User: The target is an SCP2 domain-containing protein from Candidatus Yanofskybacteria.

Target sequence: MILVIKIQRQSVTLRLKDGPKSVGETTLTINRGFDTVLITALDKLLRRNKLKKLFLNRVHILGKMKPEAVLGRVLTVFAEALNL

Starting minibinder: MEERRRRIERVVDRGMRLFDELFEEGGVEALKEVLNLFIGLYRILTRMSGSSPRYEDVMEVIKEVIRRLREEIRRQ

In silico complex, binder last:
């Protein structure tokens, strides 16, 4: 199963894919307190899809990684670490 | 074992270089934001990785980044 993180100007979409199928998706607005919102949304998405049994194999980051993005750099490192 | 540790260290080192750039732009507050995000990721993966060795490497990276960020923030 793959987590796709699509980064846009003011939003981030989290999508879980099982092969070609999207099995879960949520879109978040980037604003004040976004780090807490992101972590909560990711946790909820993974729990809703019972990922404890199916192991997240890979994270793909799509779209432009913005330098103002504390988020973009954190997700880059997270994706690299998960893809080890 | 030595190769696994080298892979982990390479990712941590690259990460810390990226976060040093954030520090230059936003000071210690930028590092605190990074730290909070990594703590959150650690908590999520702890729930996911309860019995799976698949997440050992990513958990090691996250723990080491957290450790280094705390040290860096202390120095400021």
């Amino acid at each position: 199963m793959i987590l796709v993180i699509k980064i846009q100007r003011q939003s981030v979409t989290l999508r879980l894919k099982d092969g070609p199928k999207s099995v879960g998706e949520t879109t978040l607005t980037i604003n004040r307190g976004f780090d807490t919102v992101l972590i909560t949304a990711l946790d909820k998405l993974l729990r809703r899809n019972k990922l404890k049994k199916l192991f997240l194999n890979r994270v793909h980051i799509l779209g432009k990684m913005k330098p103002e993005a504390v988020l973009g750099r954190v997700l880059t490192v997270f994706a690299e670490a998960l893809n080890l | 074992m030595e190769e696994r540790r080298r892979r982990i260290e390479r990712v941590v080192d690259r990460g810390m270089r990226l976060f040093d750039e954030l520090f230059e732009e936003g000071g210690v507050e930028a590092l605190k934001e990074v730290l909070n995000l990594f703590i959150g990721l650690y908590r999520i993966l702890t729930r996911m990785s309860g019995s799976s060795p698949r997440y050992e490497d990513v958990m090691e990276v996250i723990k080491e980044v957290i450790r280094r960020l705390r040290e860096e923030i202390r120095r400021q």

All structures and binding outcomes here are computed predictions, not laboratory measurements.

What do the binder swaps L41M, D57S and V61F do?

Reply: Together they are predicted to destabilize the complex. On the binder's second helix, L41 sits against target I39 and F78, whereas M41 keeps only F78. On its third helix, S57 lets go of target L84, while F61 reaches target V77 as well as A81. The losses may outweigh that gain, but no single swap can be blamed.

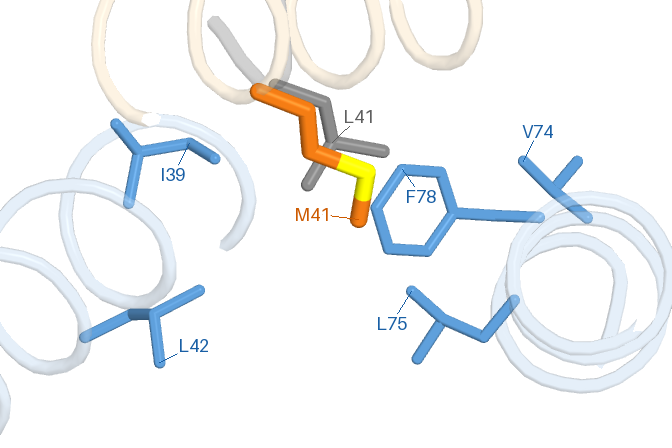
L41M near target I39 and F78, with the old side chain gray, the new one orange and target residues blue. In every panel, a dashed line is a polar contact in that particular model; a bond that most other predictions lack is treated as absent in the text.

User: What about V34A alone?

Reply: Predicted binding is improved. V34, on the binder's second helix, rests on target V74, while alanine only grazes V70 and V74. Contacts appear elsewhere, including binder I62 with target F78, so a smaller side chain may let the helices settle better. This design becomes the parent sequence.

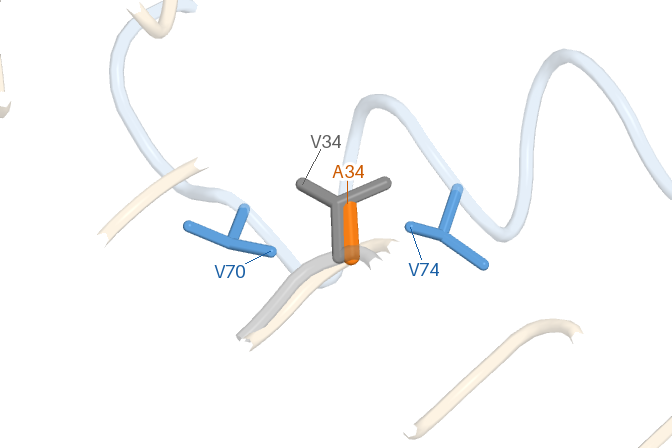
V34A beside target V70 and V74.

User: How do L22Q and F38M fare on that parent?

Reply: They leave predicted binding essentially unchanged. On the binder's first helix, Q22 lies against target V70 and R73 as leucine does. On the second, M38 keeps target V74 but lacks phenylalanine's contact with V77. The pair is tolerated but not carried forward.

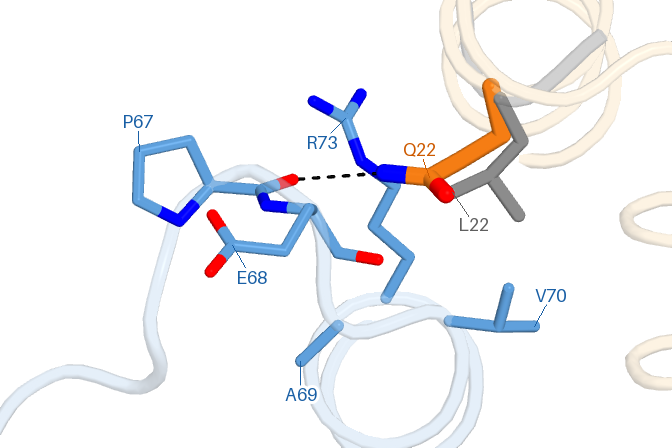
L22Q with target E68, V70 and R73.

User: And F19W with A34N?

Reply: Predicted binding is sharply reduced. In the parent sequence, F19 meets target R73 and V77, and A34 lies near target V70 and V74. The new design cannot be placed reliably, so crowding by the two larger side chains is only a guess.

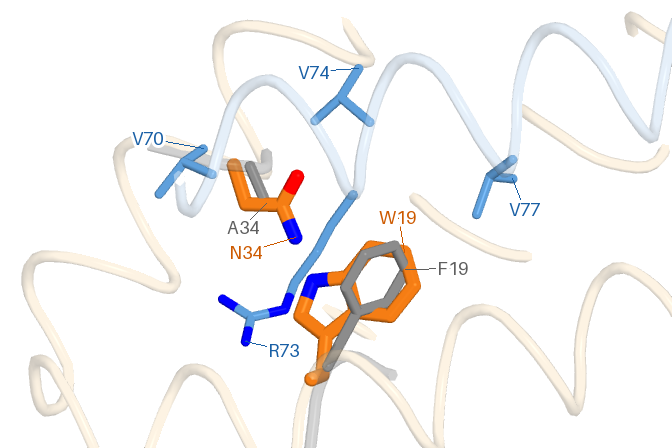
A34N and F19W near target V70, R73, V74 and V77.

User: What happens with V58A?

Reply: Predicted binding stays about level, and the parent sequence is kept. On the binder's third helix, alanine still touches target A81 and L82 but falls short of F78, which valine reaches. That particular contact seems dispensable.

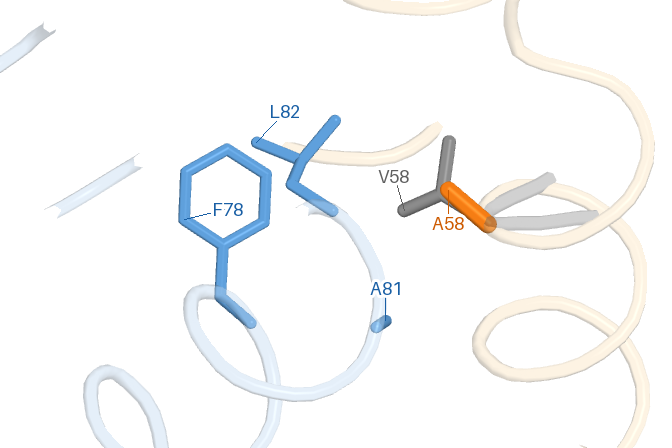
V58A facing target F78, A81 and L82.

User: And I62F, a turn along the same helix?

Reply: It makes no appreciable difference to predicted binding. The ring keeps isoleucine's contact with target F78 and adds A81, but other contacts go, including binder V58 with target F78. Gains and losses may cancel, and the parent retains I62.

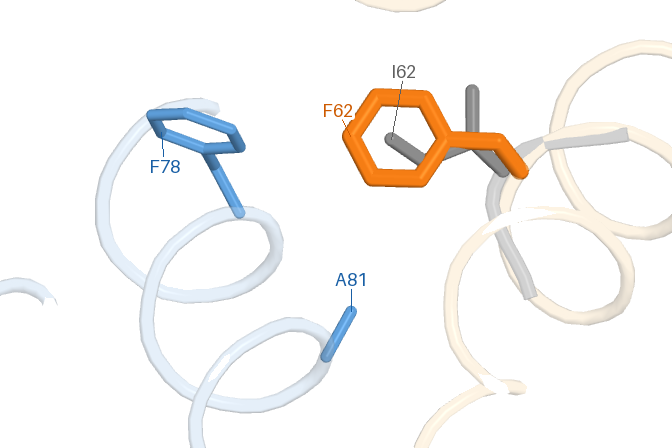
I62F beside target F78 and A81.

User: What do L18D, G40M and M48D do together?

Reply: They are predicted to stabilize the complex. On the binder's first helix, L18 simply leans on target R73, whereas D18 adds a salt bridge and a backbone hydrogen bond to it. On the second, M40 covers target T36 and I39, where glycine offers almost nothing, while D48 gives up methionine's contact with target L46. Charge pairing and added packing plausibly outweigh that loss. All three swaps enter the parent sequence.

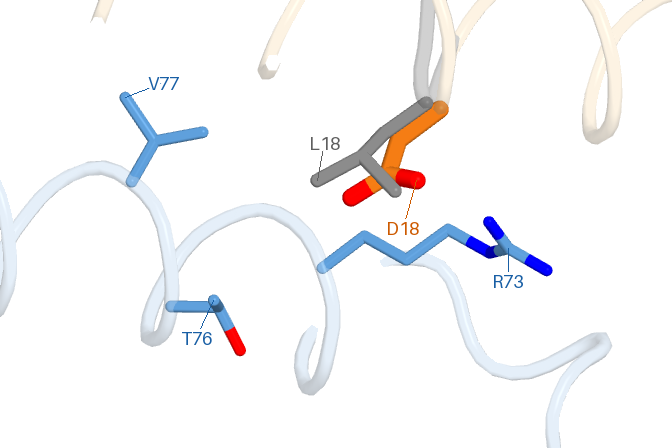
L18D with target R73, T76 and V77.

User: How about L41F and S52K?

Reply: This pair is predicted to destabilize the complex severely. Binder F41 keeps target I39 and F78 and adds V74 and L75, while loop residue K52 touches target F55 as serine does. However, binder M40 loses target T36, and binder D57 loses target L84. The bulky ring may wedge the surfaces apart, though its effect is not isolated.

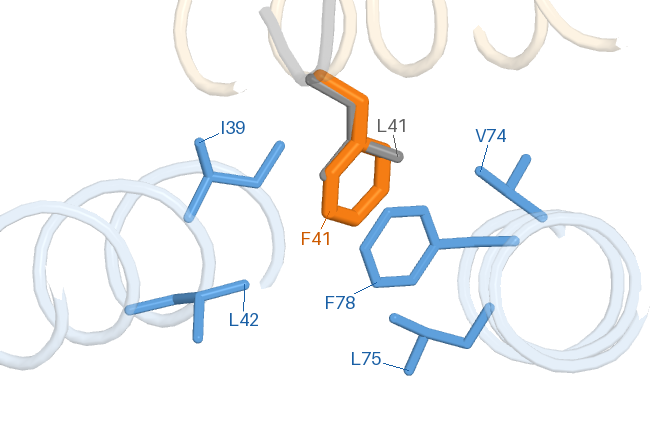
L41F among target I39, V74, L75 and F78.

User: What comes of E33Y, L37H and F38V?

Reply: Predicted binding falls steeply. On the binder's second helix, H37 gains a hydrogen bond to target T36 but loses leucine's contacts with L71 and V74. Binder V38 no longer reaches target V77, and binder Y33 lies against target D35 and V70. Thinner hydrophobic packing at the center is a likely cause.

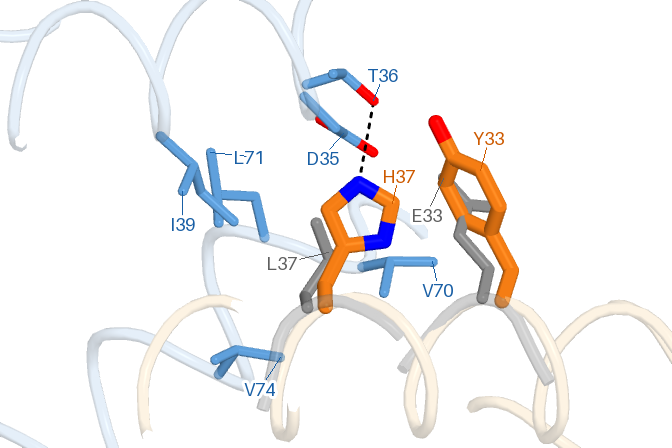
L37H and E33Y near target D35, T36, V70 and L71.

User: And E21D with L22Q?

Reply: Predicted binding is reduced. Binder E21 forms a salt bridge with target R73, which the shorter D21 hardly reaches. Binder Q22 keeps leucine's neighbors and adds a hydrogen bond to the backbone of target P67. Since L22Q is tolerated in an earlier design, suspicion falls on E21D, but the backgrounds differ.

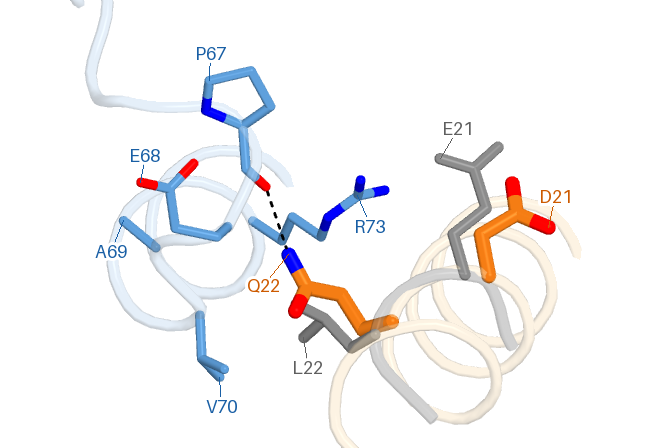
L22Q and E21D beside target P67, E68, V70 and R73.

User: What about M1S and E21R?

Reply: Predicted binding is improved, and both swaps join the parent sequence. Binder position 1 has no lasting target contact either way, and R21 replaces the salt bridge to target R73 with two nearby positive charges. The contacts do not explain the gain, though that bridge is evidently not essential.

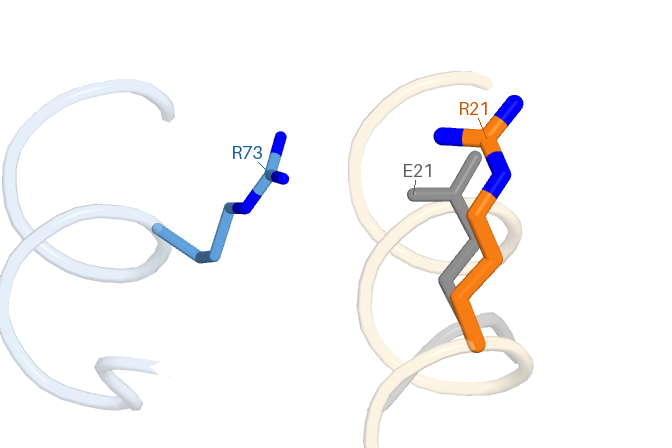
E21R next to target R73.

User: How does a design with L37Q and I62F do?

Reply: It is predicted to destabilize the complex. Binder Q37 hydrogen-bonds to target D35 and still touches L71 and V74, placing a polar amide where leucine offers hydrocarbon. Binder F62 rests on target F78, which I62 now only brushes. Burying the amide may be the cost.

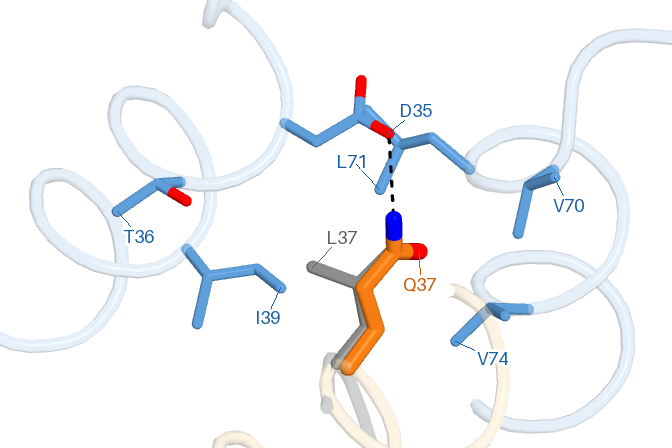
L37Q among target D35, I39, L71 and V74.

User: And L37Q by itself?

Reply: Predicted binding is greatly reduced. Glutamine again bonds to target D35 beside L71 and V74, and binder L41 loses target I39. This isolates binder position 37 and suggests that a hydrogen bond cannot repay the loss of leucine in a nonpolar spot. I62F appears to soften the damage in the paired design.

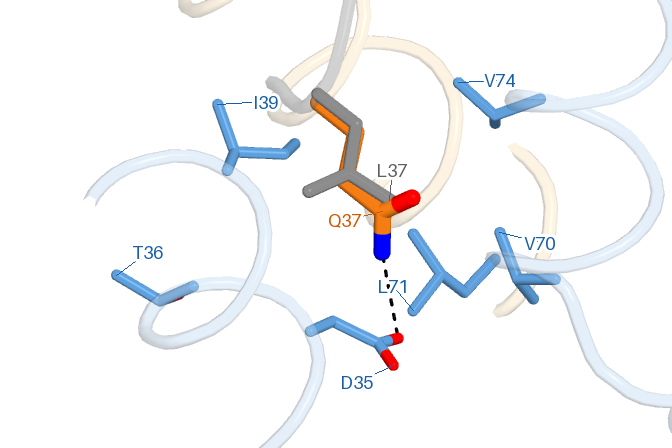
L37Q with target D35, T36, L71 and V74.

User: What do G15D, A34N and D57E give?

Reply: They are predicted to destabilize the complex strongly, leaving no dependable binding arrangement to inspect. In the parent sequence, G15 skims target V77, A34 skims target V70 and V74, and D57 touches target L84. Both designs containing A34N fare very poorly, which fits a need for a small residue there, although neither tests it alone.

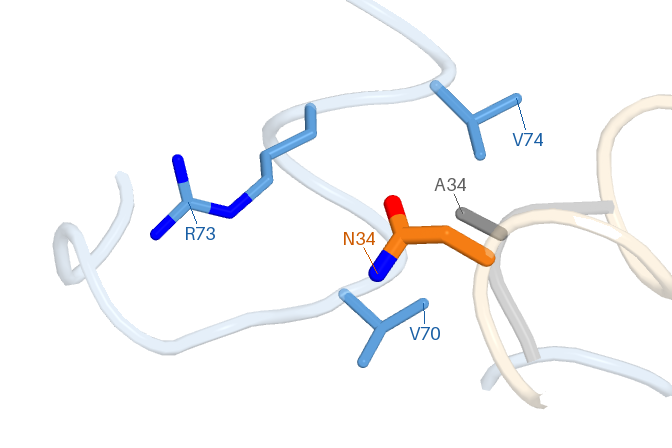
A34N near target V70, R73 and V74.

User: What if D18L restores the starting leucine?

Reply: Predicted binding is reduced. Binder L18 still touches target R73 and makes a backbone hydrogen bond to it, but cannot form aspartate's salt bridge. This single swap supports a contribution from D18 itself, probably through its charge, and the parent keeps it.

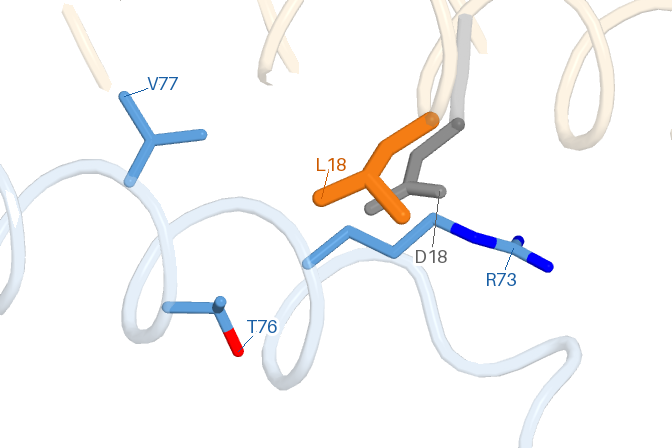
D18L beside target R73, T76 and V77.

User: And the reversals S1M, M40G and D48M?

Reply: The set is predicted to destabilize the complex. Binder M48 regains target L46, but G40 gives up methionine's packing across target T36 and I39. Binder position 1 still has no stable partner. Losing M40 is a plausible cause, though the swaps are not separated.

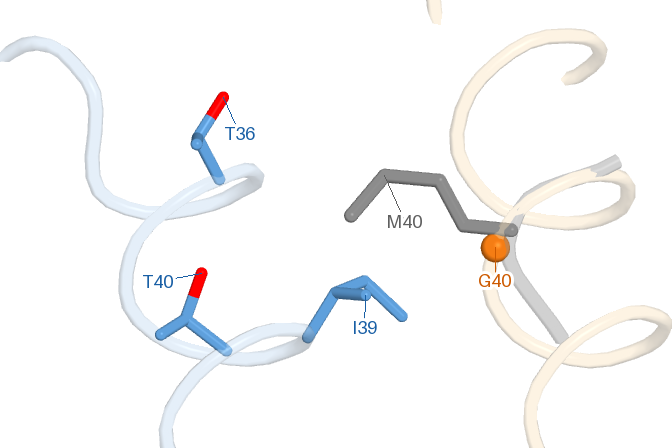
M40G facing target T36, I39 and T40.

User: What does E33I do?

Reply: It lowers predicted binding. Binder E33 touches target V70 while lying near the similarly charged D35. Isoleucine keeps the V70 contact and removes the apparent repulsion, so the contacts leave this result unexplained.

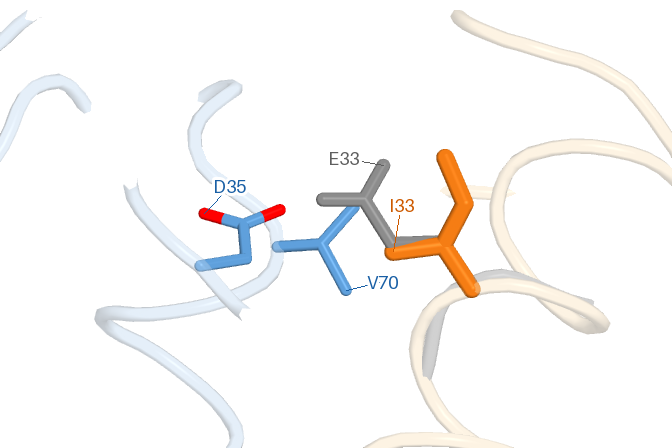
E33I with target D35 and V70.

User: How about L22K, F38I and I44M?

Reply: Predicted binding drops drastically, and the binder's placement becomes uncertain. In the parent sequence, L22 meets target E68, V70 and R73, F38 covers target V74 and V77, and I44 touches target D43. A lysine near target R73 or the loss of the aromatic ring could hurt, but there are no trustworthy new contacts to check.

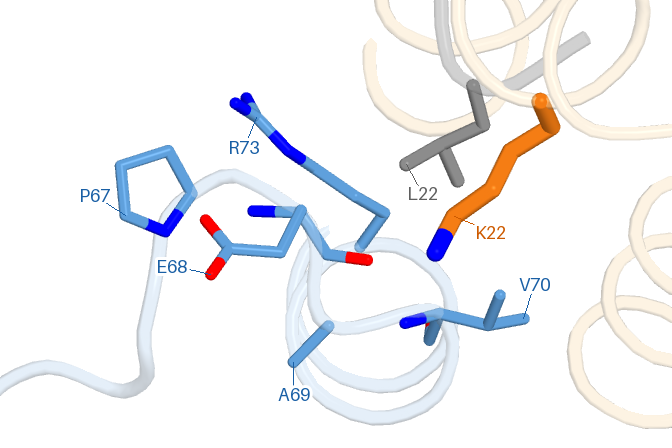
L22K, overlaid on the parent's pose, near target E68, V70 and R73.

User: And G26Q, E33K and R54K?

Reply: These are predicted to stabilize the complex, and all are carried forward. On the binder's first helix, Q26 hydrogen-bonds to the backbone of target E68, where glycine has no regular contact. Binder K33 keeps target V70 and removes the negative charge near D35, although E33I suggests that removal alone is not enough. In the binder's loop, K54 retains a hydrogen bond to target N57 and touches F55, but loses arginine's bonds to the backbone of L56 and N57. The credit cannot be divided among them.

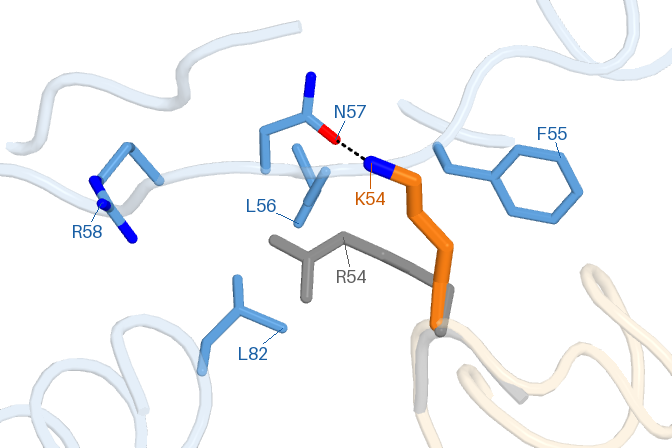
R54K beside target F55, L56 and N57.

User: Which design is best overall?

Reply: That one, with predicted binding greatly improved over the start and a confidently modelled interface. It carries M1S, L18D, E21R, G26Q, E33K, V34A, G40M, M48D and R54K.

Final sequence: SEERRRRIERVVDRGMRDFDRLFEEQGVEALKKALNLFIMLYRILTRDSGSSPKYEDVMEVIKEVIRRLREEIRRQ

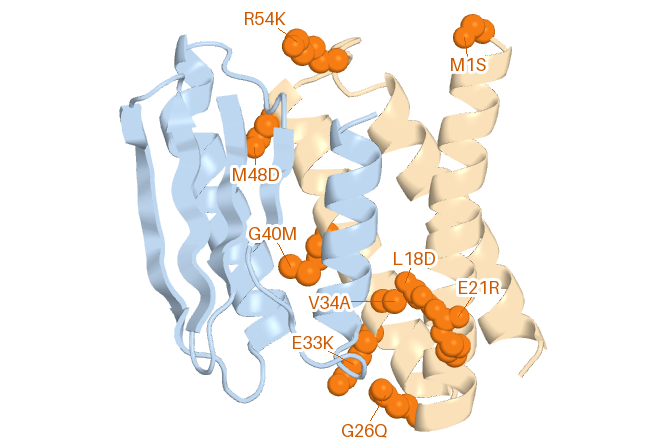
The final complex, with the target pale blue, the binder pale orange and side chains that differ from the start as orange spheres.

User: What does this target want from a binder?

Reply: The predictions favor a closely fitted hydrophobic center, with binder L37, F38 and L41 against target I39, L71, V74, V77 and F78. The evidence is clearest for leucine at 37 and a small alanine nearby at 34. Binder F19, M40 and Y55 extend the packing, though none is tested alone.

Around that center, they favor aspartate at binder position 18, paired with target R73. Binder Q26, K33 and K54 are favored as a group, and salt bridges from binder R14 and R47 to target E80 and D43 appear in both the starting and final designs. Binder positions 58 and 62 tolerate some change in nonpolar size.

The predictions argue against a polar residue at binder position 37 and isoleucine at 33. Less directly, they disfavor asparagine at 34, valine or isoleucine at 38, and methionine or phenylalanine at 41. At this center, matching size and polarity appears to matter more than adding contacts.